Engineer: A cysteine sits among aromatic side chains at this site on a BTB domain-containing protein from Aureobasidium pullulans.

The target sequence: MTGHAAFARKFYNNPSTSDVTLTFGEERIHAHLDLLDEFSPVFRAAFKGDRFANAVTRDYAIQGYPQKVIHSMIRYVYGFELGLGEETTSEEDADFLLNVYLIGNEYKIQPLQAAAANLFEALLERVFYRDECQFKGIIETLLSFYRENELDEDLRGHWKGSTDYTLLGTVARFCDDRSS

The starting minibinder: SMTPEERKRRMELVMEIAKNDNDTLEQILDHIDEAVAEGESPQEAKKRIKELALELEAANAKVQAQIDAIDEANA

Modelled complex:
Amino acid sequence: MTGHAAFARKFYNNPSTSDVTLTFGEERIHAHLDLLDEFSPVFRAAFKGDRFANAVTRDYAIQGYPQKVIHSMIRYVYGFELGLGEETTSEEDADFLLNVYLIGNEYKIQPLQAAAANLFEALLERVFYRDECQFKGIIETLLSFYRENELDEDLRGHWKGSTDYTLLGTVARFCDDRSS
Amino acid sequence: SMTPEERKRRMELVMEIAKNDNDTLEQILDHIDEAVAEGESPQEAKKRIKELALELEAANAKVQAQIDAIDEANA
Repeated sequence: MTGHAAFARKFYNNPSTSDVTLTFGEERIHAHLDLLDEFSPVFRAAFKGDRFANAVTRDYAIQGYPQKVIHSMIRYVYGFELGLGEETTSEEDADFLLNVYLIGNEYKIQPLQAAAANLFEALLERVFYRDECQFKGIIETLLSFYRENELDEDLRGHWKGSTDYTLLGTVARFCDDRSS
Repeated sequence: SMTPEERKRRMELVMEIAKNDNDTLEQILDHIDEAVAEGESPQEAKKRIKELALELEAANAKVQAQIDAIDEANA
């Protein structure tokens, strides 16, 4: 996400200027269709046309992800950088990043997927040199993730010297040995 | 425009990539266990993981070429 300056951040969750509402659990985010549409054809389709309930109500329910993952996606649309918590375990960080990658895939926000993959690569490198058992746990988490999504070509990526920002691509880049 | 036979073959190829990916991740887990048991340095373990990634890349390149050929024939 590079298209939004700090300017877009000022409109985050602003009910005075918003024209749509995103809901998840008991939470709401007041949002702006033109920003959502810029990043996600899924949100554009949801609010387009007279025949879709979301287009009439100007309301969209986001389901299937932890609330912090949903917040991270919407904050990303508004120009906030994707980041990790300060007091989270490596396993919590891996789970969070995999969910951000998954929600980015569902809503077709490719830059968010790239950001998650880059942070996942950094996590792999940090954990590998610190604690091999934690590294193994992250790989087991990734394996479970791919088994649950085995038919989704976009999620799996390819190791064919890919410059794509996919989760499996981050393993290939991590495995490159670059000493200075 | 893709025939049912081509669609089935394409799905089998996608599943083959999925299997190769999963098998390689399992082999990485096995190699980490071996590295710990043998007292290997992190650098030695990383080299072995890189070798597995390169083998996967080669195998999946062949499978992807077949997928691409089906897709190109139906473009």

Analyst: The structures and outcomes are all computed, so experiments might show something different. The binder has 75 residues, and any higher residue number belongs to the target. Each variant is compared with the reference, the best design so far.

Engineer: Binder Ile67, in helix 2, has no steady target contact. Would Ile67Lys leave binding unaffected?

Analyst: No, predicted binding drops sharply, and the binder cannot be placed reliably. Contacts don't explain this, though the isoleucine may support the binder's own fold.

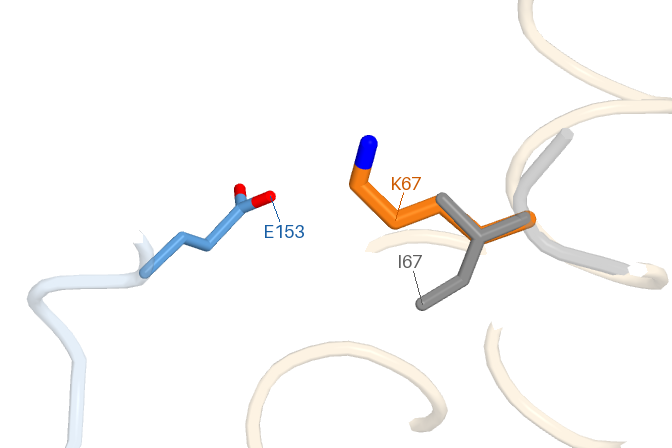
Ile67Lys overlaid on the reference pose near target Glu153, with the old side chain gray, the new one orange and target residues blue. Each close-up shows one of several predicted models, with close polar atoms joined by dashes; the description keeps to bonds found in a majority of the models.

Engineer: Glu57, also in helix 2, rests against target Trp159. What is the expected affinity change for Glu57Phe?

Analyst: A large increase, making this the reference. The ring meets His158, Leu168 and Ala172, probably covering a largely nonpolar patch that suits a carboxylate poorly.

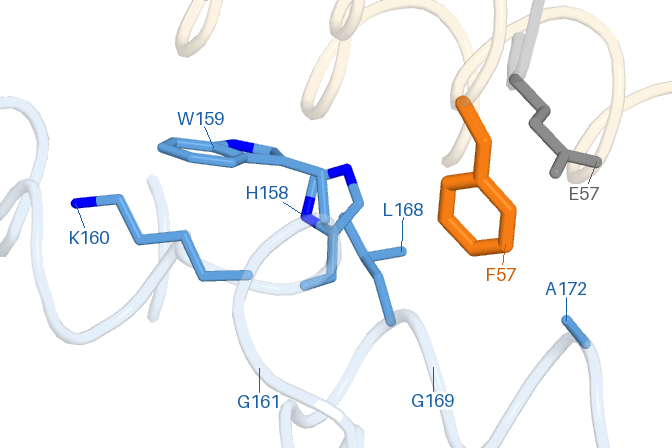
Glu57Phe with target His158, Trp159, Leu168 and Ala172.

Engineer: Asn22, in helix 1, touches target Leu143. Does Asn22Val help, hurt or make no difference?

Analyst: It hurts predicted binding badly. Valine keeps Leu143 and adds Arg147, while Phe57 loses His158. A nonpolar, beta-branched residue may suit neither the helix nor these partly polar surroundings.

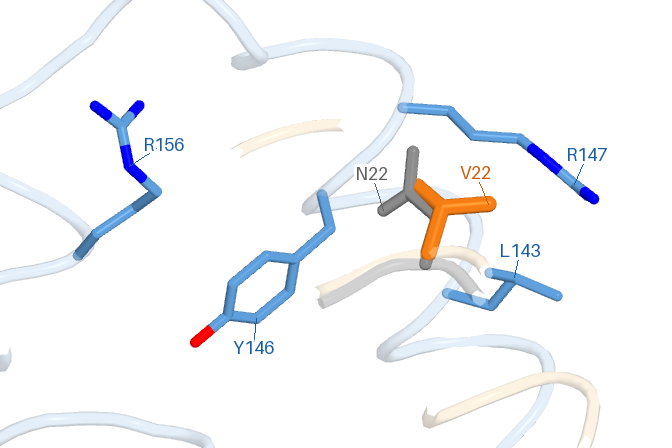
Asn22Val with target Leu143, Tyr146, Arg147 and Arg156.

Engineer: Ala45, in helix 2, only grazes target Phe128. Is binding unchanged with Ala45Val?

Analyst: No, modelled binding rises, and the substitution is carried forward. Valine sits against Phe128, its extra methyl groups probably filling a small gap.

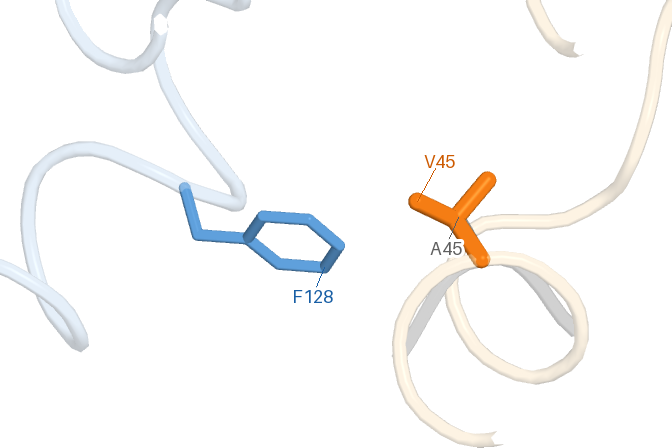
Ala45Val beside target Phe128.

Engineer: Glu26, in helix 1, forms a salt bridge with target Arg147. What affinity change is expected from Glu26Gln?

Analyst: None to speak of, so Glu26 stays. Glutamine only brushes Leu143 and Arg147, which suggests the bridge contributes little.

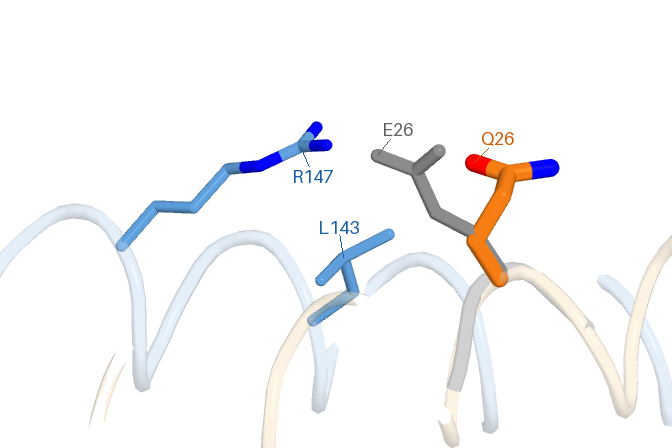
Glu26Gln with target Leu143 and Arg147.

Engineer: Ile32, in helix 1, lies against target Phe135 and Lys136. How does Ile32Leu rate?

Analyst: It helps predicted binding and joins the reference. Leucine has the same partners, while contacts elsewhere come and go. Its different branching may fit better, but the contacts don't settle that.

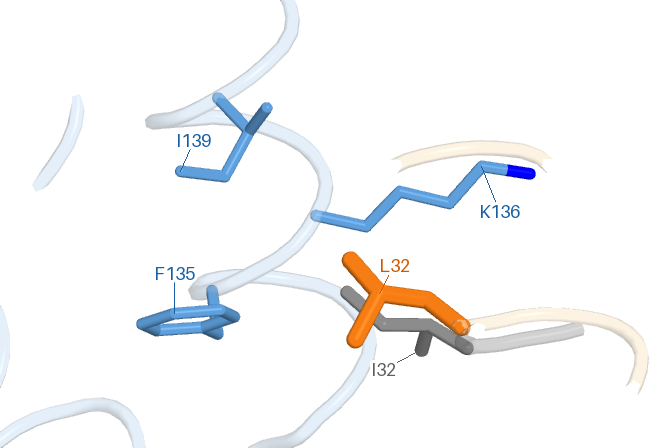
Ile32Leu with target Phe135, Lys136 and Ile139.

Engineer: Binder Asn22 still touches Leu143. Would Asn22Leu leave binding as it is?

Analyst: No, computed binding falls, although leucine reaches Tyr146 and Arg147 as well as Leu143. Leucine favors helices, so the shortcoming it shares with valine may be the missing polar amide.

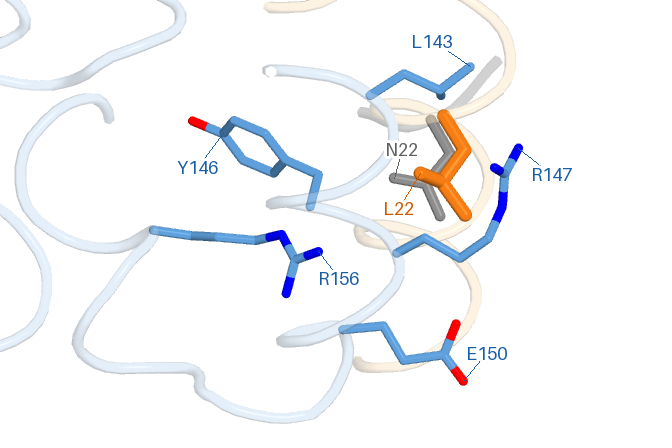
Asn22Leu with target Leu143, Tyr146 and Arg147.

Engineer: Leu29, in helix 1, nestles against target Lys136, Ile139 and Glu140. What is expected for Leu29Asn?

Analyst: A large decrease in predicted affinity. Asparagine loses Ile139 and scarcely reaches the other two. It is probably too short and polar to cover this stretch of target helix.

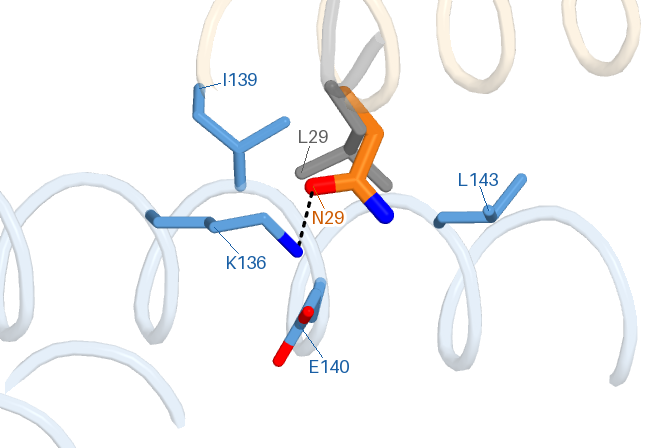
Leu29Asn with target Lys136, Ile139 and Glu140.

Engineer: Asn22Tyr puts a ring in place of the amide beside target Leu143. Helpful, harmful or neutral?

Analyst: Harmful, by prediction. Tyrosine contacts Leu143, Tyr146 and Arg147 and hydrogen-bonds to Glu150. Like valine and leucine, it touches more and fares worse, suggesting that a compact polar residue fits best.

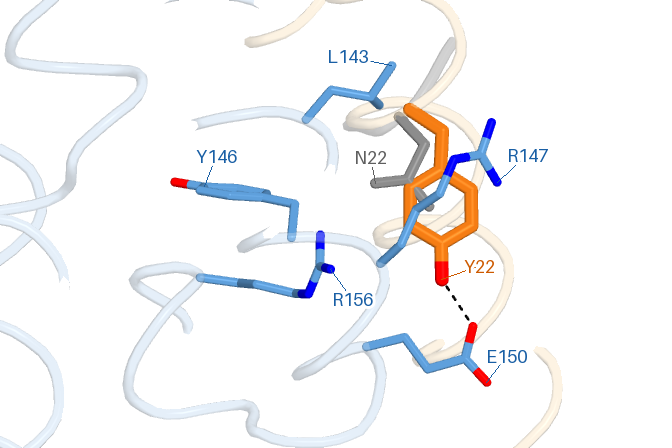
Asn22Tyr with target Leu143, Tyr146, Arg147 and Glu150.

Engineer: Ile28, in helix 1, makes only glancing contact with target Ile139. Is binding indifferent to Ile28Lys?

Analyst: No, predicted binding falls steeply, and no dependable bound arrangement emerges. So light a contact hardly explains that. The charge may instead disturb packing between the binder's helices.

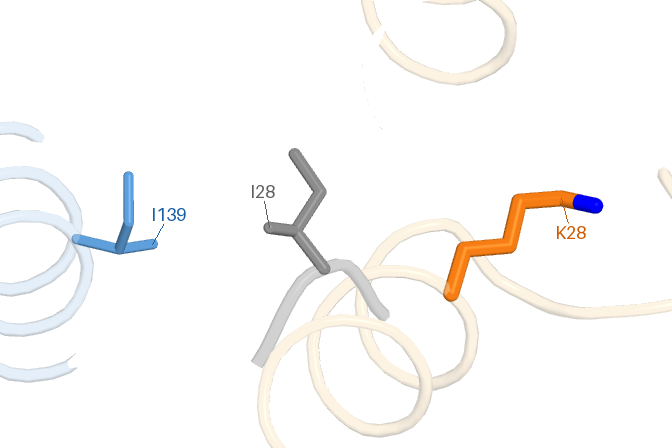
Ile28Lys overlaid on the reference pose near target Ile139.

Engineer: Binder Phe57 now contacts Thr163, Leu168, Gly169 and Ala172. How is affinity expected to change with Phe57Tyr?

Analyst: It is expected to decrease. Tyrosine keeps Ala172 and hydrogen-bonds to the Leu168 backbone, but loses Thr163 and Gly169. Accommodating the hydroxyl probably shifts the ring out of its snug position.

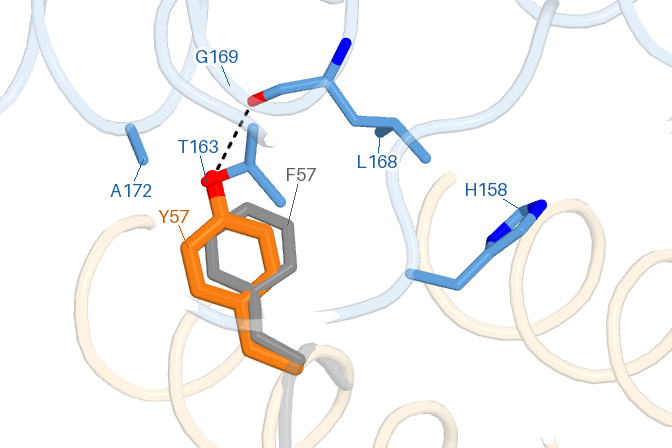
Phe57Tyr with target Thr163, Leu168, Gly169 and Ala172.

Engineer: Binder Val45 leans on Phe128. How would you rate Val45Met?

Analyst: It hurts modelled binding. Methionine still meets Phe128, but contacts shift elsewhere, with Lys50 losing Ala172 and Phe57 losing Thr163. Since valine also beats alanine, the space seems to suit an intermediate size.

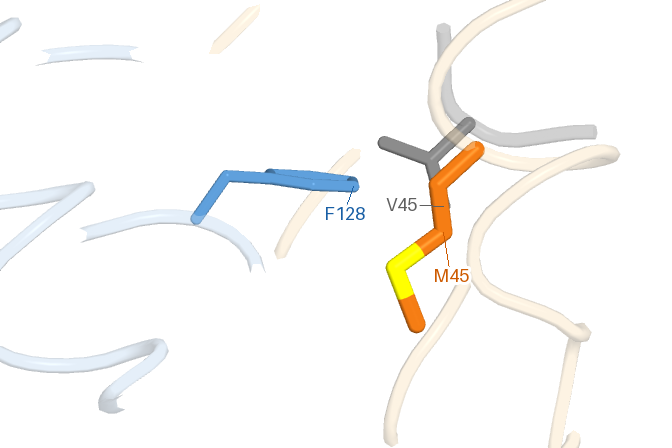
Val45Met beside target Phe128.

Engineer: Glu40, in the binder's loop, has no lasting contact with the target. Would Glu40Lys leave binding unaffected?

Analyst: Yes, essentially unaffected in the prediction, so the reference stands. Lysine finds no steady partner either, and both side chains probably face solvent.

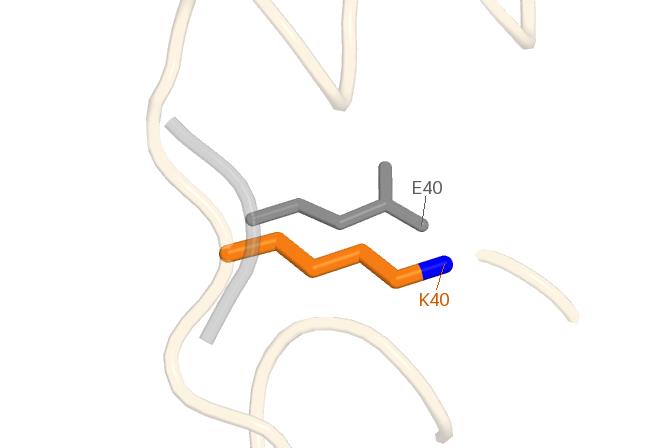
Glu40Lys, with no target residue close enough to draw.

Engineer: Lys46, in helix 2, touches target Phe128, Tyr129, Phe174 and Cys175. It also forms a salt bridge with Glu125 and hydrogen bonds with Tyr129 and the Phe174 backbone. What affinity change is expected for Lys46Glu?

Analyst: A decrease. Glutamate keeps Phe128, Tyr129 and Cys175 but loses Glu125 and Phe174. The likely reason is that a carboxylate repels Glu125 and cannot donate a hydrogen bond to a backbone carbonyl.

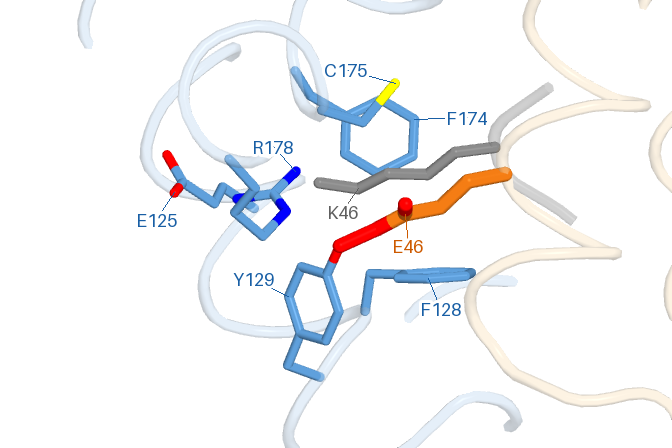
Lys46Glu with target Glu125, Phe128, Tyr129, Phe174 and Cys175.

Engineer: Leu56, in helix 2, rests on target Leu168. Does Leu56Val help, hurt or neither?

Analyst: Neither, as modelled, so Leu56 stays. The shorter valine only skims Leu168, suggesting this contact is a minor one.

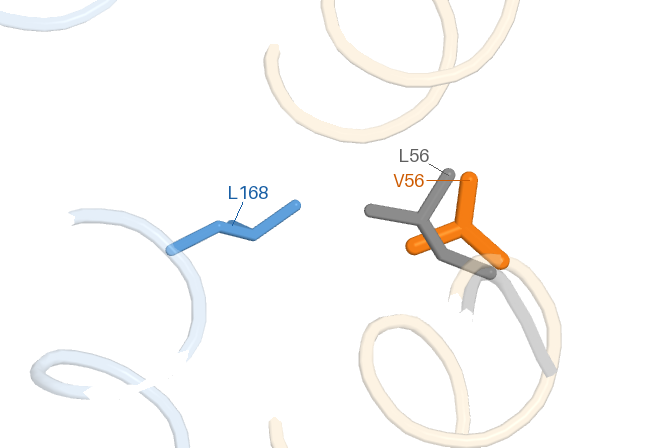
Leu56Val beside target Leu168.

Engineer: Which design ranks best overall?

Analyst: Ile32Leu + Ala45Val + Glu57Phe, which has a confidently modelled interface and is predicted to bind far better than the start.

Its sequence: SMTPEERKRRMELVMEIAKNDNDTLEQILDHLDEAVAEGESPQEVKKRIKELALELFAANAKVQAQIDAIDEANA

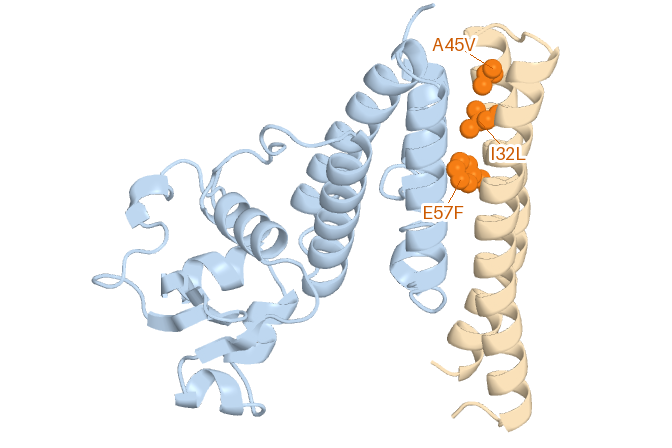
The whole final complex, with the target pale blue, the binder pale orange and the side chains from Ile32Leu + Ala45Val + Glu57Phe as orange spheres.

Engineer: What does this target want from a binder?

Analyst: The predictions favor nonpolar side chains of well-matched size along both binder helices. That means phenylalanine at 57 against target Leu168, Gly169 and Ala172, valine at 45 on Phe128, and leucines at 29 and 32 along the stretch from Phe135 to Glu140. They also favor lysine at 46, pairing with Glu125 while lying against the aromatic rings and Cys175, and a compact, polar asparagine at 22.

They disfavor a hydroxyl on the ring at 57, a long side chain at 45, a short polar one at 29, an acid at 46, and greasy or aromatic residues at 22. They also favor keeping Ile28 and Ile67 over lysine, despite little or no target contact there. Binder positions 26, 40 and 56 look more forgiving, though each is judged on a single substitution.